Biochemist: A tyrosine on one of its helices marks the site on our target, NusB, a transcription antitermination protein from Gammaproteobacteria.

The target sequence is: MSSPKSNARLVALQALYQWQITGQNLNEICKQFEEDSETPKYQTAYFEHLLIGVVDKLGELDEAISEFTTRNLEKIDPIEKAVLRLGAYELFYKPEVPYRVAINESINLAKKFGSEKSHAYVNSIMDKLAQKSRAVEINAKSKGKKKTG

The starting minibinder, 68 residues long, is: MSEEEKEKKKERRELVKKQAPEIYKKVYSQPYIAYGEGEEEEEEEVEPSEKELKLVEGIIRRIARYLQ

Folding the sequences together gives this model.
Amino acid sequence: MSSPKSNARLVALQALYQWQITGQNLNEICKQFEEDSETPKYQTAYFEHLLIGVVDKLGELDEAISEFTTRNLEKIDPIEKAVLRLGAYELFYKPEVPYRVAINESINLAKKFGSEKSHAYVNSIMDKLAQKSRAVEINAKSKGKKKTG
Amino acid sequence: MSEEEKEKKKERRELVKKQAPEIYKKVYSQPYIAYGEGEEEEEEEVEPSEKELKLVEGIIRRIARYLQ
């Protein structure tokens, strides 16, 4: 466990995946995670912000992700879909999170929970989402000849 | 994956199928694109990874506790 926000993202991914599969009420999911002794410690406030925020903005997030795919989200791996939704949310609605951090954290979640190829796919889509949402930030960084990893 | 790990995966899959058929149906039967758009050939049977099965087990555990 590296940081409180990284742990919050890790738990938020699991909660979002559960929501995608079950359609349960979000407050009940939050309670279930708080009561689950197998869940590692996490920053509850950021976890709830991410989970509730993703679901609140789901339409905008899915539309943005779909712009860079050629098929509906039903054909995207549910783990990859959850990672992309969380990553897109941070890119679009959390400007205090640097775009490189949002991308790298998404890749790490894909490595942890996804298939062997998931992180490469997530990286590709997140790069495109960042170009759309963070152009000013990326242009400022590219003047220094630095490439985001 | 060892033969022992493969057998445990099959047992977990069957347990999920029996105890949470709605969850099993969504996890096991959904097609997806693994890498690159439009390269996936649609597979009628998509087996969940060990990582995904652990996520599903967590879902079942949390739901079971909530329902008691």

Structural biologist: That tyrosine is target Y17, which faces the binder's second helix. Every structure and binding outcome here comes from prediction, not measurement.

Biochemist: The first mutant changes E to M at position 37, a binder loop residue with no steady target contact. Is it predicted to bind better?

Structural biologist: No, about the same. Methionine finds no lasting partner either, so the lost charge seems unimportant. Binder I23 newly touches target T22, but the parent sequence stays.

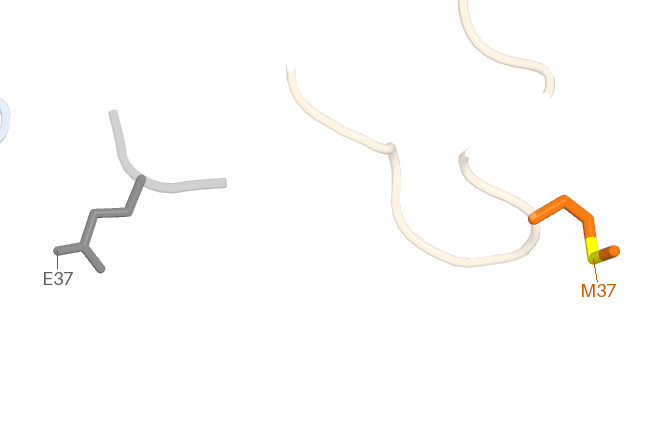
E to M at position 37, with no target residue near enough to draw; close-ups show old side chains in gray, new ones in orange and target residues in blue. Here and below, any dashes link polar atoms that lie close in one sampled model; the text counts only contacts that most of the models share.

Biochemist: Binder Y66, in the second helix, hydrogen-bonds to target E28 and rests against E28 and Q32. Explain what Y to F at position 66 does.

Structural biologist: It leaves predicted binding about unchanged. Phenylalanine loses the hydrogen bond but keeps the packing, suggesting that the hydroxyl is dispensable.

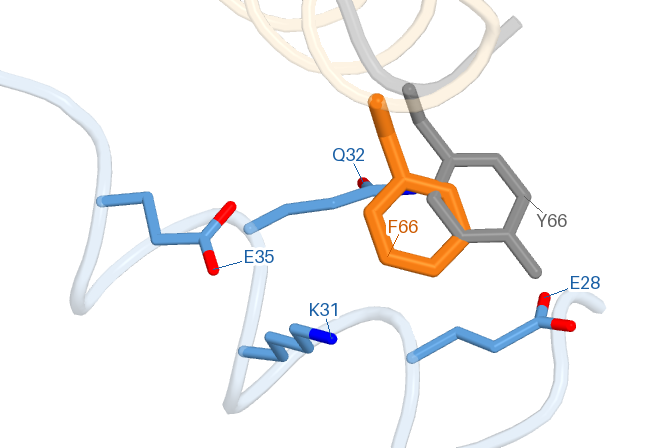
Y to F at position 66, with target E28, K31, Q32 and E35.

Biochemist: In the same helix, I59 lies against target Y17 and Q18. Can you tell me whether I to D at position 59 improves or worsens binding?

Structural biologist: The prediction worsens, and the binder has no reliable placement. A charged group probably pays heavily for shedding water where a hydrocarbon side chain used to sit.

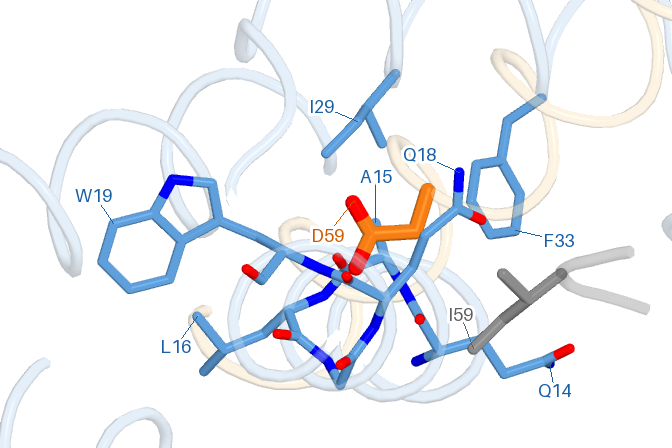
I to D at position 59, overlaid on the parent's pose, with target Y17, Q18 and their neighbours.

Biochemist: Characterise I to Q at position 23 with K to R at position 51. First-helix I23 grazes target I21. Second-helix K51 hydrogen-bonds to the backbone of target K111 and touches K112 and F113.

Structural biologist: Impaired binding is predicted, with no trustworthy pose. Arginine keeps the charge, but its broad tip may suit that backbone less well. Either mutation could be responsible.

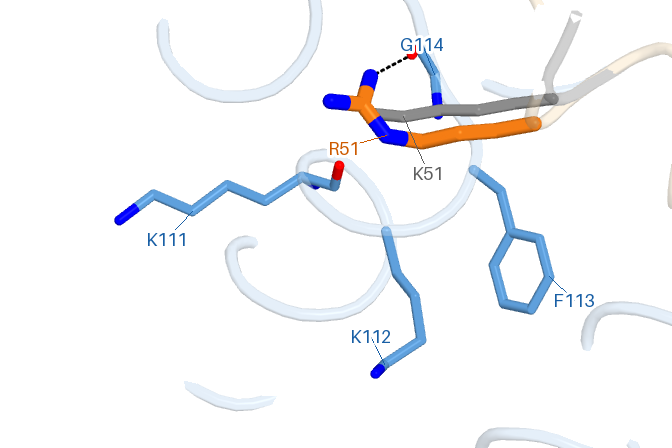
K to R at position 51, with target K111, K112, F113 and G114.

Biochemist: First-helix K26 touches target I21 and hydrogen-bonds to its backbone, while second-helix L55 nestles among target Q14, Y17, I79 and F113. True or false: K to L at position 26 with L to W at position 55 would outperform the parent sequence.

Structural biologist: False, it is expected to underperform, and its docking is uncertain. Tryptophan may overfill the hollow, and leucine's side chain cannot replace lysine's hydrogen bond, but the effects cannot be separated.

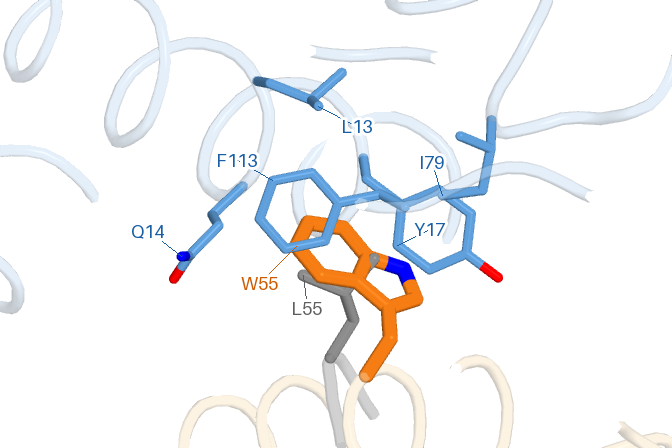
L to W at position 55, with target L13, Q14, Y17, I79 and F113.

Biochemist: Back to binder K51 and its bond to the target K111 backbone. Does K to L at position 51, alone, give better binding?

Structural biologist: No, worse in the prediction, with no dependable pose. Leucine offers hydrocarbon but no amino group, so lysine's reach to the backbone probably matters.

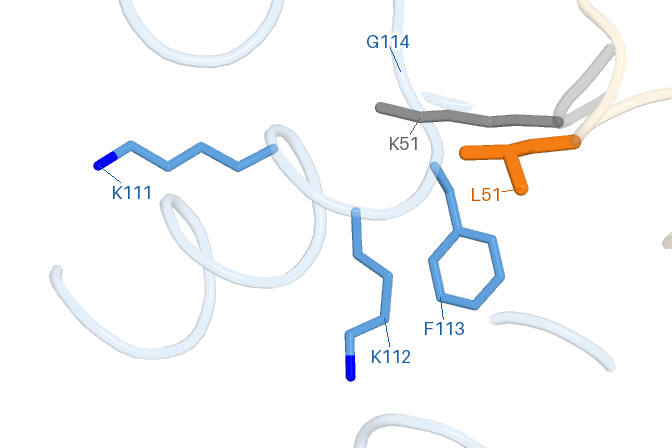
K to L at position 51, with target K111 through G114.

Biochemist: Binder loop residue A34 has no steady contact. Second-helix R62 hydrogen-bonds to target Q18, forms a salt bridge with D36 and lies against Q32 and F33. Explain what A to E at position 34 with R to Y at position 62 does.

Structural biologist: The pair impairs predicted binding and leaves the pose unresolved. A rigid ring may fit poorly where flexible arginine lay, though the added glutamate could also contribute.

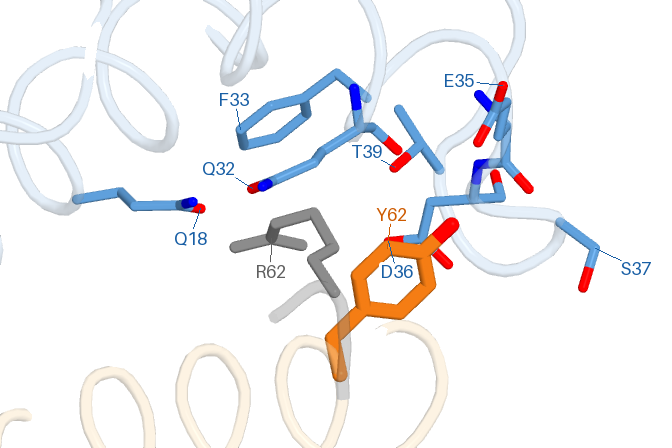
R to Y at position 62, overlaid on the parent's pose, with target Q18, Q32, F33 and D36.

Biochemist: Its neighbour R61 also bridges to target D36, and touches E38. Does R to Y at position 61 help or hurt?

Structural biologist: Neither; the prediction looks neutral. Tyrosine makes no steady contact, and binder R62 loses its packing against target D36. The R61 salt bridge seems expendable, perhaps because water competes for those charges.

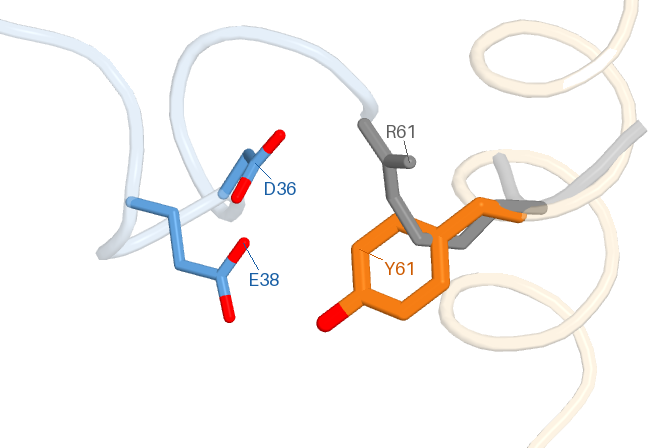
R to Y at position 61, with target D36 and E38.

Biochemist: In the binder loop, I33 touches target R71 and shares a backbone-to-backbone hydrogen bond with K75. Characterise I to V at position 33.

Structural biologist: Essentially unchanged binding is predicted. Valine keeps both interactions, so isoleucine's extra carbon apparently adds little.

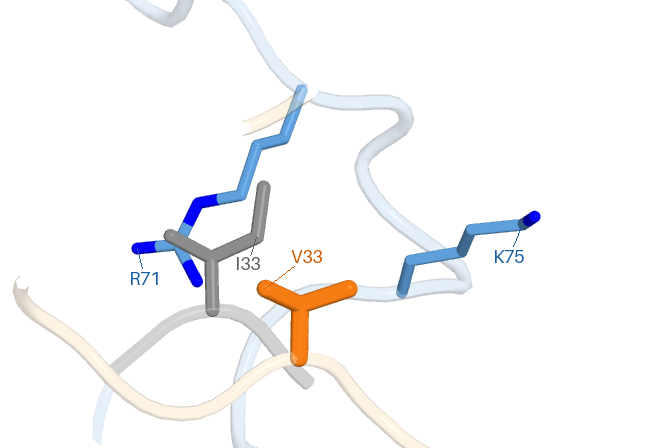
I to V at position 33, with target R71 and K75.

Biochemist: First-helix Q19 makes no steady contact with the target. True or false: Q to M at position 19 would outperform the parent sequence.

Structural biologist: True, according to the prediction, and this mutant becomes the parent sequence. Methionine also stays clear of the target, although binder I33 now leans against target K75. The contacts don't really explain the gain; an effect on the binder's own fold is possible.

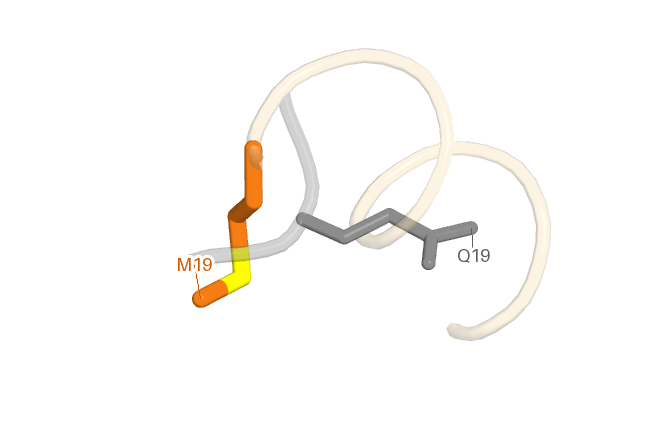
Q to M at position 19, with no target residue near enough to draw.

Biochemist: Binder I33 now touches target R71 and K75, and second-helix V56 touches Y17. Is binding better with I to V at position 33 plus V to A at position 56?

Structural biologist: No, it is predicted to be worse. Binder V33 keeps only target R71, A56 has no steady contact, and E52 loses its hydrogen bond and packing with target Y17. Binder Y35 reaches target K117 instead. Since V33 was tolerated in the earlier parent, I suspect alanine leaves the tyrosine poorly covered.

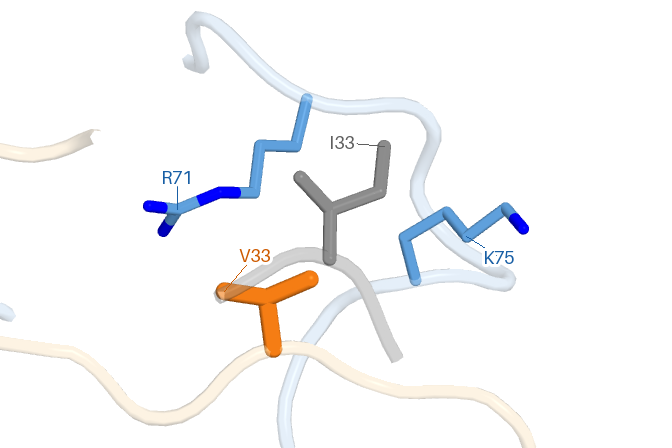
I to V at position 33, with target R71 and K75.

Biochemist: In this parent sequence, loop residue Y32 only brushes target K75. Explain what Y to H at position 32 does.

Structural biologist: It enhances predicted binding and is carried forward. Histidine merely skims target D77 and P78, but binder Q30 gains target I21, P31 gains K75, and Y35 hydrogen-bonds to R71. Meanwhile binder K26 loses its backbone hydrogen bond, I33 leaves target K75, and L55 leaves I79. The smaller ring may let the loop settle more favorably.

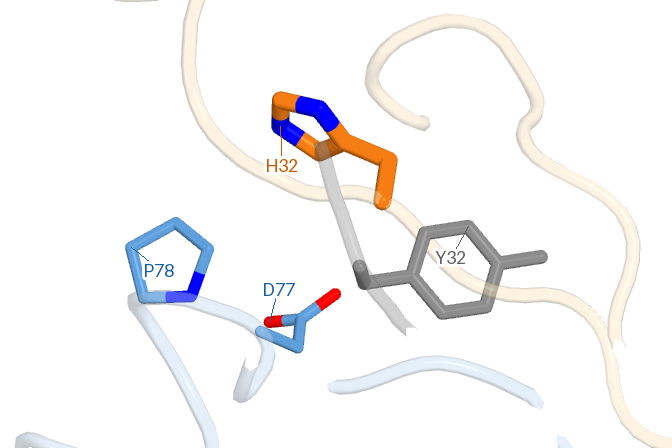
Y to H at position 32, with target D77 and P78.

Biochemist: Neither first-helix P21 nor loop residue E47 steadily touches the target. Does P to K at position 21 with E to P at position 47 improve or worsen binding?

Structural biologist: It improves predicted binding, and both mutations join the parent sequence. Neither new residue holds a target contact. Removing a proline might steady the helix, and adding one might stiffen the loop, but neither mutation can be credited alone.

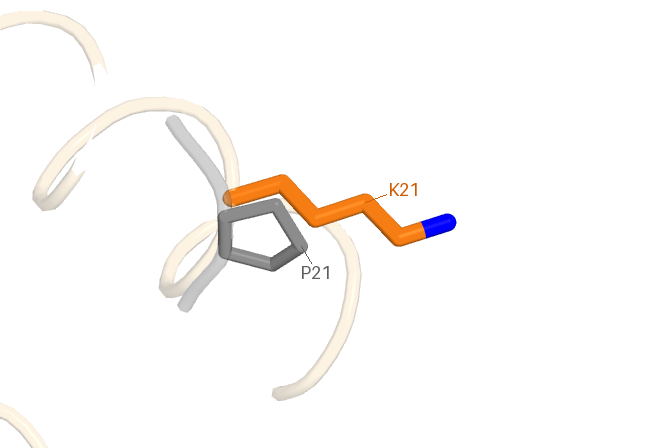
P to K at position 21, with no target residue near enough to draw.

Biochemist: Loop residue E41 now forms a salt bridge with target R71, and binder R62 still engages target Q18, Q32, F33 and D36. Characterise E to D at position 41 with R to Y at position 62.

Structural biologist: Severely impaired binding is predicted. Binder D41 has no steady partner, and Y62 keeps only target Q32. Binder R61 also loses target D36 and E38, and Q30 loses I21. Both mutants containing Y62 fare poorly, which casts suspicion on the ring without isolating it.

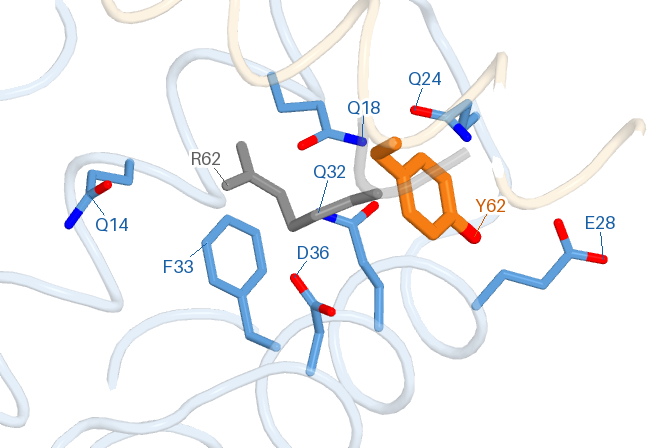
R to Y at position 62, with target Q18, Q32, F33 and D36.

Biochemist: Take that same arginine and its contacts. True or false: R to S at position 62 would outperform the parent sequence.

Structural biologist: False, the two are predicted roughly to tie. Serine hydrogen-bonds to target Q32 and D36. Binder R61 lets go of target D36 and E38, but R65 picks up E38, while Y66 bonds to E28 and touches E35. A small polar residue apparently lets this patch rearrange, so arginine is not essential. We keep the parent sequence.

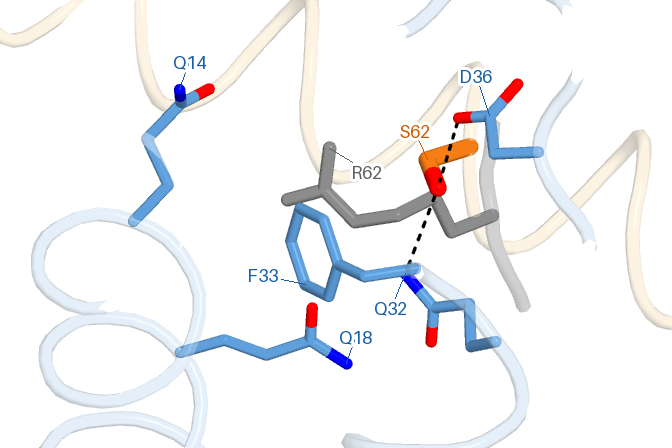
R to S at position 62, with target Q18, Q32, F33 and D36.

Biochemist: Second-helix E52 hydrogen-bonds to target Y17 and lies against it, while I59 touches Y17 and Q18. Is binding better with E to W at position 52 plus I to Q at position 59?

Structural biologist: No, far worse in the prediction, with no credible pose. Tryptophan replaces the tyrosine's carboxylate partner with bulk, and glutamine makes a greasy contact polar. Disturbing both probably undermines the grip on target Y17, though their shares are unknown.

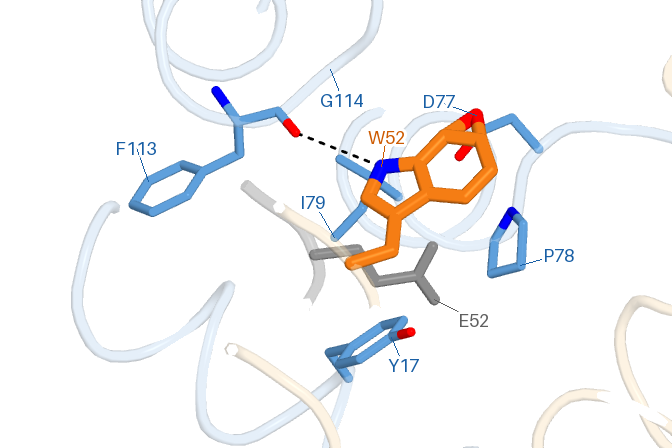
E to W at position 52, with target Y17, D77, P78, I79 and F113.

Biochemist: Near the end of that helix, R65 only grazes target E35 and S37. Explain what R to I at position 65 does.

Structural biologist: It leaves modelled binding much the same. Isoleucine just brushes target E35 and D36, so this position seems too peripheral for its charge to matter much.

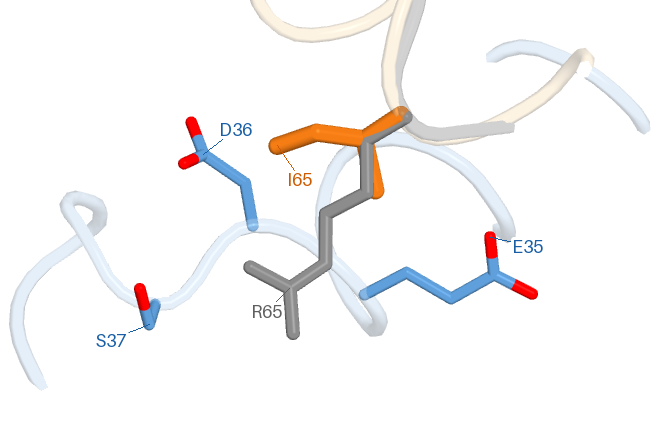
R to I at position 65, with target E35, D36 and S37.

Biochemist: In the loop, binder E41 pairs with target R71, while E42 has no steady partner. Does E to W at position 41 with E to H at position 42 help or hurt?

Structural biologist: Neither; the predicted effect is about neutral. Neither new side chain holds the target, but the backbone of binder G36 gains a hydrogen bond to target K117. The salt bridge looks dispensable, perhaps because the loop can adjust.

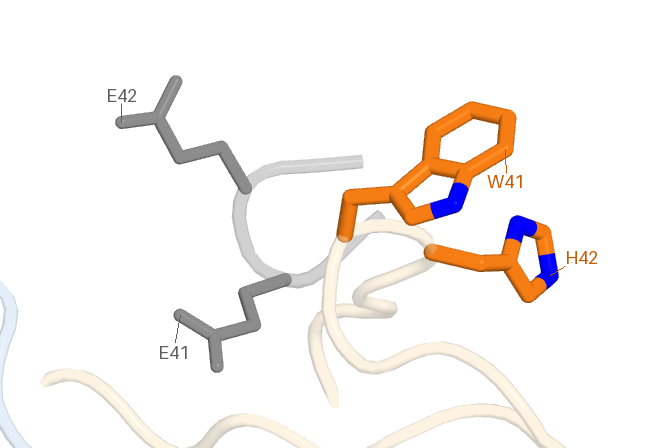
E to W at position 41 and E to H at position 42, with no target residue near enough to draw.

Biochemist: Binder E41 bridges to target R71, and E52 bonds to target Y17. Characterise E to Q at position 41 with E to D at position 52.

Structural biologist: Impaired binding is predicted. Binder Q41 has no steady contact, and D52 leaves target Y17, only grazing I79. Binder V56 loses target Y17 too, and Q30 loses I21. New contacts from binder I23 to target I21, K51 to the K112 backbone and L55 to I79 don't compensate. Since the bridge looked dispensable, the likelier cause is aspartate being too short to reach the tyrosine.

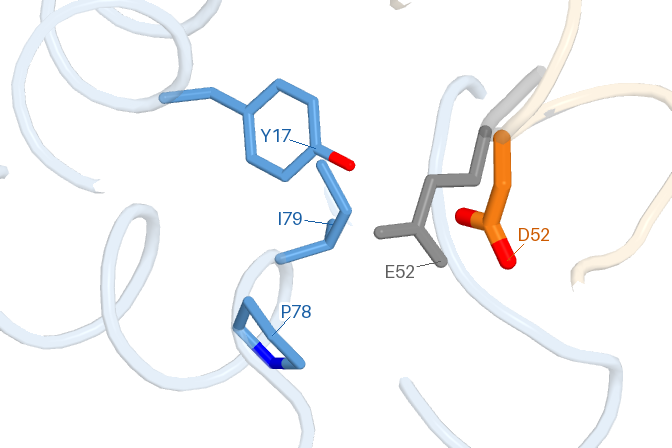
E to D at position 52, with target Y17, P78 and I79.

Biochemist: Which design is best overall?

Structural biologist: The one combining Q to M at position 19, P to K at position 21, Y to H at position 32 and E to P at position 47. It is predicted to bind far better than the start, with a confidently modelled interface.

Its sequence is: MSEEEKEKKKERRELVKKMAKEIYKKVYSQPHIAYGEGEEEEEEEVPPSEKELKLVEGIIRRIARYLQ

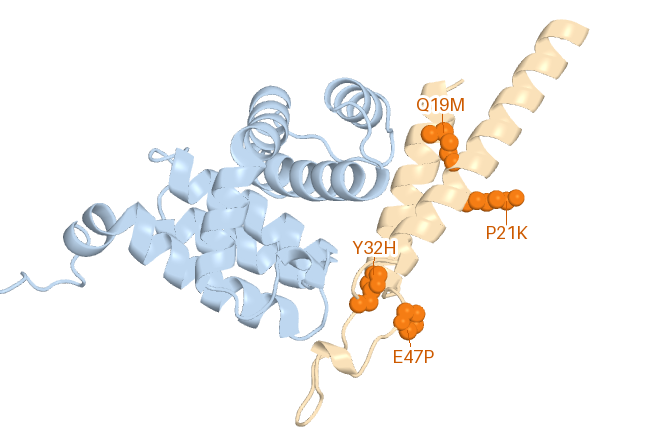
The final complex, with the target pale blue, the binder pale orange and side chains that differ from the start as orange spheres.

Biochemist: So what does this target want from a binder?

Structural biologist: The predictions favor a helix that surrounds target Y17, with glutamate at binder position 52 to hydrogen-bond to it and aliphatic L55, V56 and I59 to cover it and neighbouring Q14, Q18 and F113. They favor lysine at 51, reaching the backbone of target K111 and G114. Farther along, arginine or serine at 62 suits target Q32 and D36, and either tyrosine or phenylalanine serves at 66. Binder K26, V27 and Q30 add contact with target I21.

Binder positions 37, 41, 42, 61 and 65 look tolerant, and the predicted gains come from residues with little or no direct contact. The predictions disfavor aspartate at 59 and leucine at 51. On the weaker evidence of paired mutations, they also disfavor bulky rings at 52, 55 or 62, glutamine at 59, and shorter side chains at 52 or 56.